The target is a metallopeptidase family protein from Microbacteriaceae, or possibly one domain of it.

Target sequence: MNTRRDLFEATVRASADYLVDLWPHELASLTIDVLPMPDQPEQVEGVARWRVVPSRMRVVLFRIPIERMSRLHRDDDWHRRLMVESCVFRAVGELIGKDPWELAPDRFRHG

Starting binder sequence: MARFNSEATQILLRILREELIRKHGLSDDDADAVLSNAVAVMSDFSPDDDDDVDDFLHTVEYFARAIR

This is the structural model for those sequences.
């Protein structure tokens, strides 16, 4: 059992559920997949943390770039959850054309 | 870098470099670029942590595919 990966996936699920509750019509068909790294290689700089597929209402999160490229948020589970949640909100916002503060105004004011 | 200065980490990097050259057919320069890029993604790494090693290997594989 990988506790760090379990926390990542639980946070993704909780964040997605939160957004679907706020935007049930817009996100009714939302799917979120998690991969360790992008499935198609990209250039060295700007390793993507997620990809959106609007035609399928789909977000693909890349766990390793999300978890590993942020040094300060790895100090404890609390900061890791906030970082993962922020990525979900930004990716879903990109998917449906909303800024993160429009999508989840209560969550971007508190750490 | 402090996160990659340990002797155990240097041994792992040397092993992976040789694998990239022999098994993946990369030049010396490409193998070094792959490992440098993987190190840049993994801002924190411990060779004693199985999760860190597994994530690092996924990251190396990603860049090995990208450079080909």
């Amino acid at each position: 059992m990988n506790t760090r990966r379990d926390l990542f996936e639980a946070t993704v699920r909780a964040s997605a559920d939160y957004l679907v509750d706020l935007w049930p019509h817009e996100l009714a068909s939302l799917t979120i997949d998690v991969l360790p790294m992008p499935d198609q290689p990209e250039q060295v700089e700007g390793v993507a943390r997620w990809r959106v597929v609007p035609s399928r209402m789909r977000v693909v999160l890349f766990r390793i770039p999300i978890e590993r490229m942020s040094r300060l948020h790895r100090d404890d589970d609390w900061h890791r959850r906030l970082m993962v949640e922020s990525c979900v909100f930004r990716a879903v916002g990109e998917l449906i054309g909303k800024d993160p503060w429009e999508l989840a105004p209560d969550r971007f004011r508190h750490g | 870098m402090a996160r990659f200065n340990s002797e155990a980490t240097q041994i792992l990097l040397r092993i992976l470099r040789e694998e990239l050259i022999r098994k993946h057919g990369l030049s010396d320069d490409d193998a070094d670029a792959v490992l440098s890029n993987a190190v840049a993604v993994m801002s924190d790494f411990s060779p004693d942590d199985d999760d860190d090693v597994d994530d690092f290997l996924h990251t190396v594989e990603y860049f090995a595919r990208a450079i080909r």

All structures and binding outcomes here are predicted by computation, not measured.

## Step 1

True or false: Asp51→Asn + Asp55→Asn weakens the binder.

Prediction: True, by a wide margin. In the starting design, the parent sequence for now, Asp55 on the binder's third helix forms salt bridges with target Arg5, Arg63 and Arg68, while Asp51 only grazes Arg5 and Arg68. The variant cannot be placed reliably on the target. Asparagine keeps aspartate's size but not its charge, which this arginine cluster probably needs.

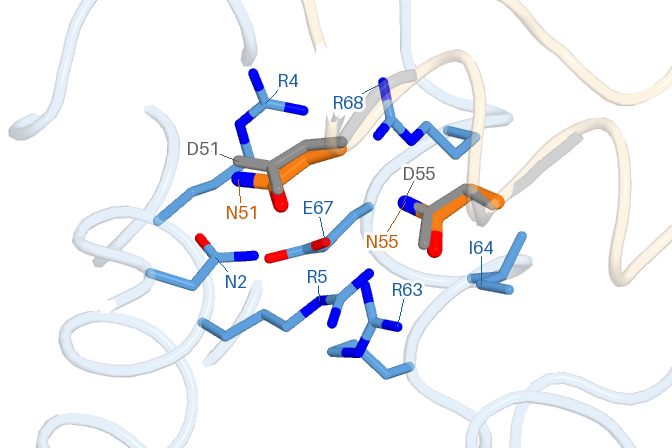
Asp51→Asn + Asp55→Asn, overlaid on the parent pose near target Arg5, Arg63 and Arg68, with old side chains gray, new ones orange and target residues blue. In every panel, a dashed line is a polar contact in that particular model; the discussion ignores those that don't recur across predictions.

## Step 2

Does Asp54→Glu + Ala66→Lys gain or lose affinity relative to the parent sequence?

Prediction: Neither, so the parent stays. Both sites lie on the third helix. Glu54 preserves the salt bridge to target Arg5, whereas Lys66 only brushes target Pro41, where alanine nestled. Binder Asp55 also loses its bridge to Arg68, apparently at little net cost.

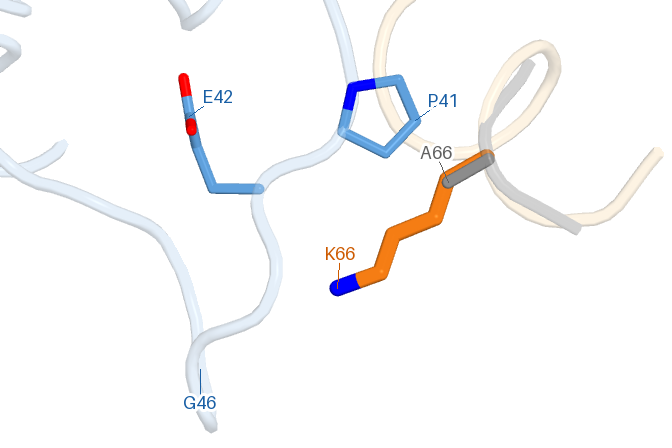
Ala66→Lys beside target Pro41, Glu42 and Gly46.

## Step 3

Should we worry that Asp49→Ile + Asp52→Asn might harm binding?

Prediction: Yes, binding worsens sharply. Asp52, on the third helix, trades salt bridges with target Arg4 and Arg68 for a hydrogen bond to Arg4. In the preceding loop, Ile49 loses aspartate's faint touch on Arg4. Binder Arg65 gains a hydrogen bond to the backbone of target Asp39, but the Asp54 bridge to target Arg5 disappears. Removing negative charge is again the likely cause.

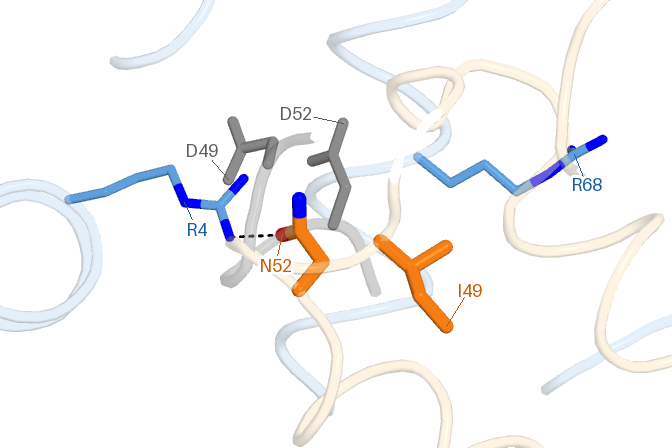
Asp49→Ile + Asp52→Asn near target Arg4 and Arg68.

## Step 4

True or false: Met42→Ala + Tyr62→Gly weakens binding.

Prediction: True, severely. Met42, in a binder loop, rests against target Arg68, and Tyr62, on the third helix, covers a nonpolar patch of target Met37, Pro38, Pro41 and Val47. No dependable complex emerges for the variant. Both mutations strip away packing surface, and glycine may also loosen the helix.

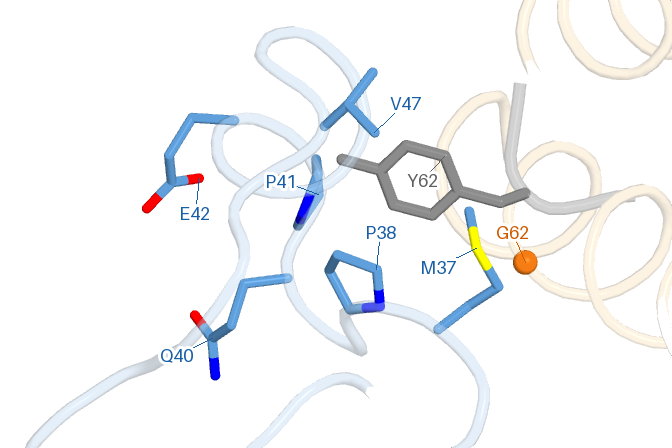
Tyr62→Gly facing target Met37, Pro38, Pro41 and Val47.

## Step 5

Which way does affinity move with Val41→Phe + Thr59→Val?

Prediction: It rises, and this variant becomes the parent sequence. On the binder's second helix, Val41 touched target Met69; the larger Phe41 reaches Val47, Pro65 and Arg68 instead. On the third, Val59 settles against target Met37 and Ile64, which threonine hardly met. Better nonpolar packing seems to outweigh the loss of the Asp52 and Asp55 bridges to target Arg68, though the mutations share the credit.

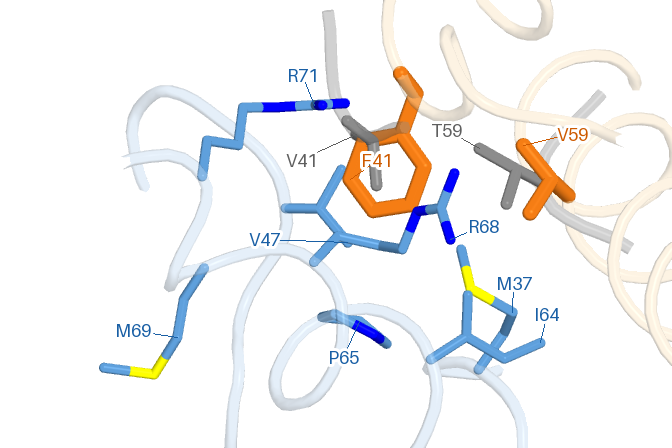
Val41→Phe + Thr59→Val among target Met37, Val47, Ile64, Pro65 and Arg68.

## Step 6

Is Asp51→Glu + Tyr62→Leu cause for concern?

Prediction: Yes, binding falls steeply. Glu51 exchanges a hydrogen bond to target Asn2 for a salt bridge and backbone hydrogen bond with Arg4, which looks useful. Leu62, however, holds target Met37 and Val47 while losing Pro38 and Pro41, and binder Ala66 slips off that same Pro41. Prolines stack well against aromatic rings, so losing tyrosine is the likelier culprit.

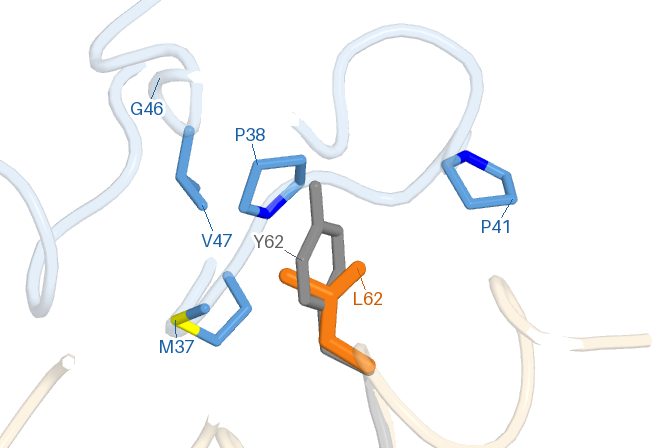
Tyr62→Leu beside target Met37, Pro38, Pro41 and Val47.

## Step 7

True or false: Ala8→Lys + Asp29→Ala makes a weaker binder.

Prediction: False; binding hardly shifts, and the parent stays. These positions, on the binder's first and second helices, make no lasting target contact before or after. Charge seems to matter little away from the interface.

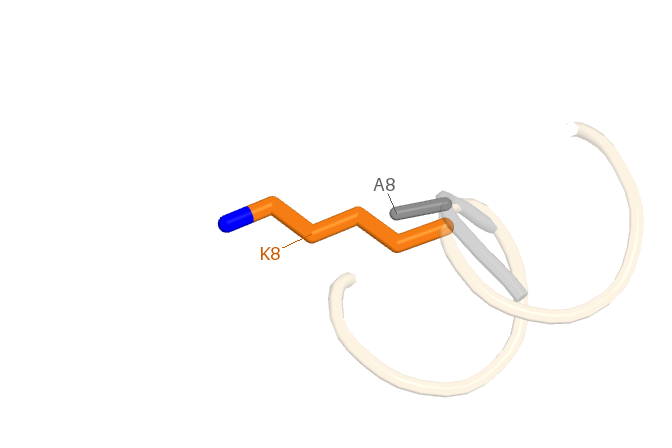
Ala8→Lys, with no target residue near enough to show.

## Step 8

Does Phe41→Trp + Tyr62→Val gain or lose affinity?

Prediction: It loses a great deal. The parent's rings cover neighboring surfaces: Phe41 meets target Val47, Pro65 and Arg68, and Tyr62 spans the patch around Met37. The variant has no trustworthy bound arrangement. Tryptophan may be too bulky, valine too short, or both.

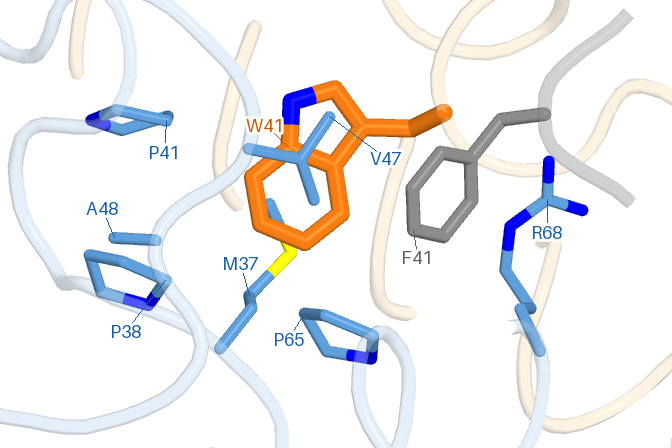
Phe41→Trp near target Met37, Val47, Pro65 and Arg68.

## Step 9

Should we fear for binding with Ser43→Pro + Asp54→Glu?

Prediction: No, it improves, and both mutations join the parent sequence. Glu54 keeps the bridge to target Arg5. In the binder loop, Pro43 loses serine's slight contact with target Arg68, and its neighbors Met42 and Asp44 also release that arginine. The contacts do not explain the gain; proline may stiffen the loop in a helpful shape.

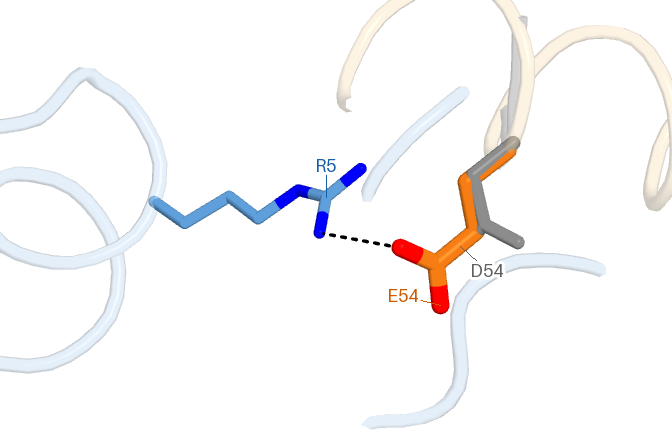
Asp54→Glu beside target Arg5.

## Step 10

True or false: Ala40→Val + Asp55→Glu reduces affinity.

Prediction: True, it declines. Val40, on the second helix, loses alanine's marginal contact with target Arg68. Glu55 stays near target Arg63, Ile64 and the like-charged Glu67, but switches a salt bridge from Arg5 to Arg4. Since charge is preserved, side-chain length may matter here, although valine could be responsible.

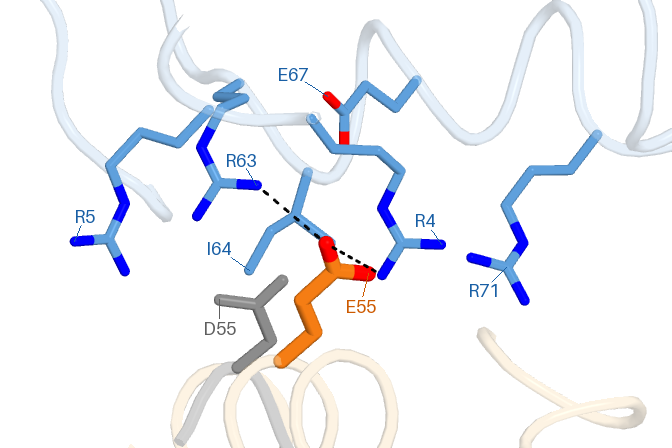
Asp55→Glu among target Arg4, Arg5, Arg63, Ile64 and Glu67.

## Step 11

What happens to affinity with Asp52→Glu + Ala66→Phe?

Prediction: It stays about level, so the parent is retained. Glu52 gives up aspartate's bridge to target Arg4, while Phe66 extends alanine's contact with target Pro41 to Asp39 and Gln40. A loss and a gain may cancel, or both may be minor.

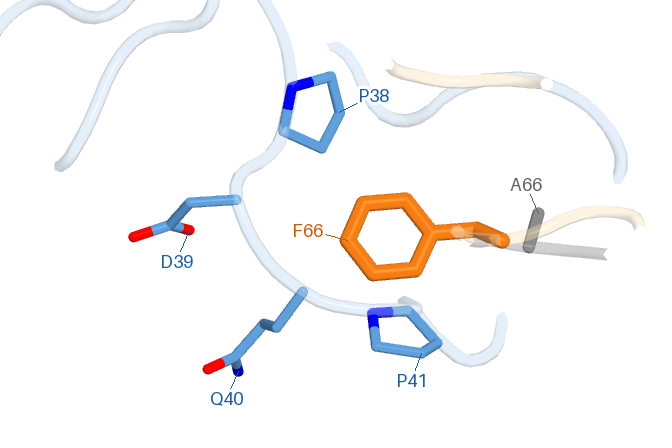
Ala66→Phe against target Asp39, Gln40 and Pro41.

## Step 12

Could Met42→Phe + Asp55→Met damage binding?

Prediction: Yes, badly. Phe42 leans on target Arg71, which methionine only skimmed. Met55 still touches target Ile64 but cannot form the salt bridges to Arg5 and Arg63. Binder Phe41 and Val59 also lose contact with target Met37 and Ile64, respectively. As in step 1, an uncharged residue 55 accompanies a large drop, suggesting that its acid anchors the helix.

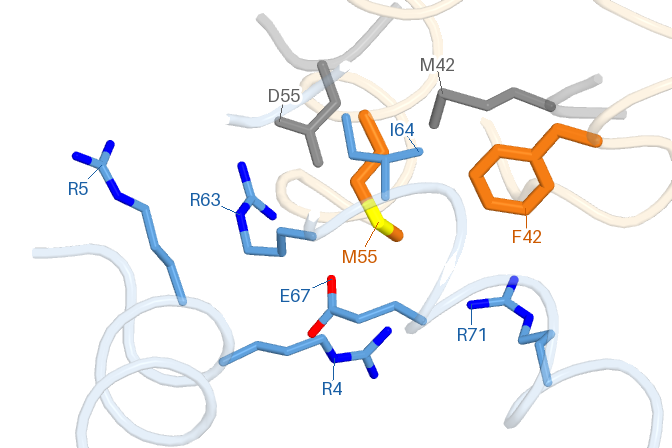
Met42→Phe + Asp55→Met near target Arg5, Arg63, Ile64 and Arg71.

## Step 13

True or false: Phe41→Glu + Met42→Glu weakens binding.

Prediction: True, greatly, even though Glu41 forms a salt bridge with target Arg68 and Glu42 with Arg71. Gone are Phe41's contacts with target Met37, Val47 and Pro65 and its backbone hydrogen bond to Arg68. Ion pairs that compete with water are probably poor compensation for a well-packed ring.

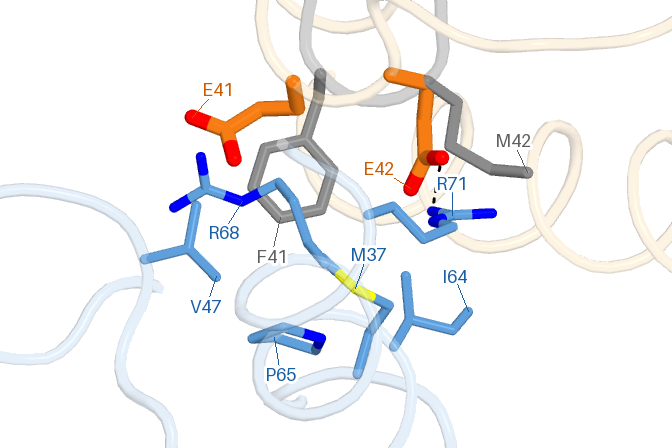
Phe41→Glu + Met42→Glu near target Val47, Pro65, Arg68 and Arg71.

## Step 14

Is affinity gained or lost with Phe41→Val + Tyr62→Val?

Prediction: It is lost. Val41 touches target Val47 and Met69 but misses Met37, Pro65 and Arg68. Val62 keeps target Met37 and Pro41 but misses Pro38 and Val47. The binder shifts, bringing its Met42 onto target Ile64 and Arg68 and its Asp49 to Arg4, yet this apparently cannot replace the rings' broad coverage.

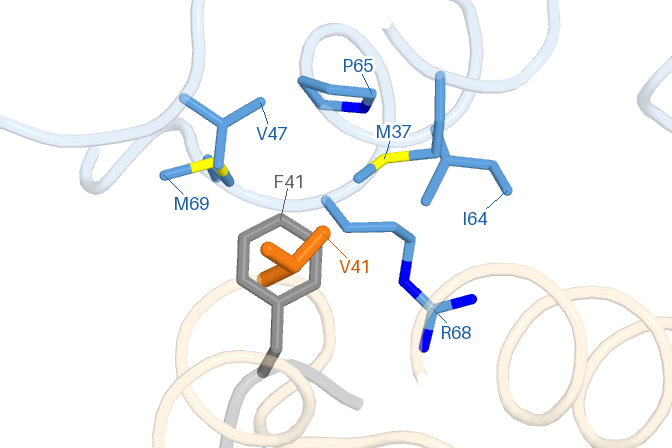
Phe41→Val near target Met37, Val47, Pro65, Arg68 and Met69.

## Step 15

Is there reason to worry about Met42→Leu + Ser46→Asp?

Prediction: No, binding strengthens, and this becomes the parent sequence. Both sites are in the binder loop. Met42 only skimmed target Arg71, whereas Leu42 fits against Ile64, a natural nonpolar partner. Asp46 comes just within reach of Arg71, where serine had no stable contact. Packing, charge attraction or both may contribute.

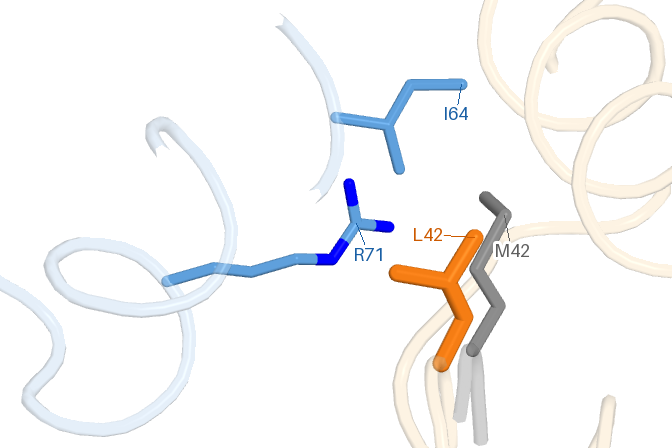
Met42→Leu beside target Ile64 and Arg71.

## Step 16

True or false: Asn37→Asp + Ala66→Lys makes a weaker binder.

Prediction: False; affinity is essentially unchanged, and the parent stays. Position 37, on the second helix, holds no steady contact either way, and Lys66 rests on target Pro41 as alanine did. Binder Asp44 loses a backbone hydrogen bond to target Arg71 with little apparent effect.

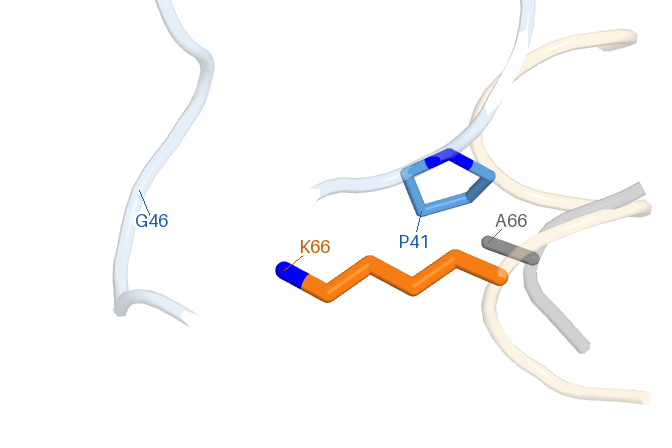
Ala66→Lys beside target Pro41 and Gly46.

## What the predictions favor

The best design is the step 15 variant, carrying Val41→Phe + Met42→Leu + Ser43→Pro + Ser46→Asp + Asp54→Glu + Thr59→Val. Its interface is modelled with confidence, and it is predicted to bind far better than the starting design.

Final binder sequence: MARFNSEATQILLRILREELIRKHGLSDDDADAVLSNAVAFLPDFDPDDDDDVEDFLHVVEYFARAIR

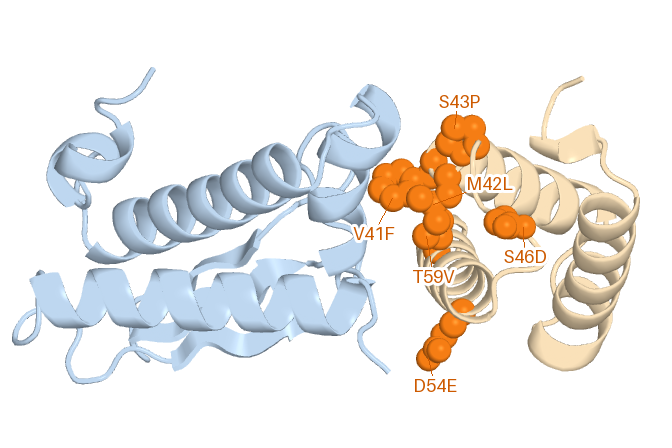
The final complex, with the target pale blue, the binder pale orange and side chains changed from the start as orange spheres.

Because the mutations came in pairs, individual roles remain inferences. The predictions favor aromatic rings at binder positions 41 and 62: phenylalanine against target Met37, Val47, Pro65 and Arg68, and tyrosine across Met37, Pro38, Pro41 and Val47. Around these, binder Leu42 and His58 cover target Ile64, Val59 meets Met37, and Pro43 reaches Leu72 in the final model.

They also favor acids facing the target's arginines. Binder Asp55 pairs with target Arg4, Arg5 and Arg63, Asp52 with Arg4 and Arg71, Glu54 with Arg5, and Asp44 with Arg74. Either acid appears to serve at 54, while aspartate is the safer choice at 55. Position 66 seems to tolerate alanine, lysine or phenylalanine.

The changes to avoid, on these predictions, are neutralizing the binder's acidic stretch from 49 to 55, shrinking Tyr62, and replacing Phe41 with a smaller, bulkier or charged side chain, even for a new salt bridge.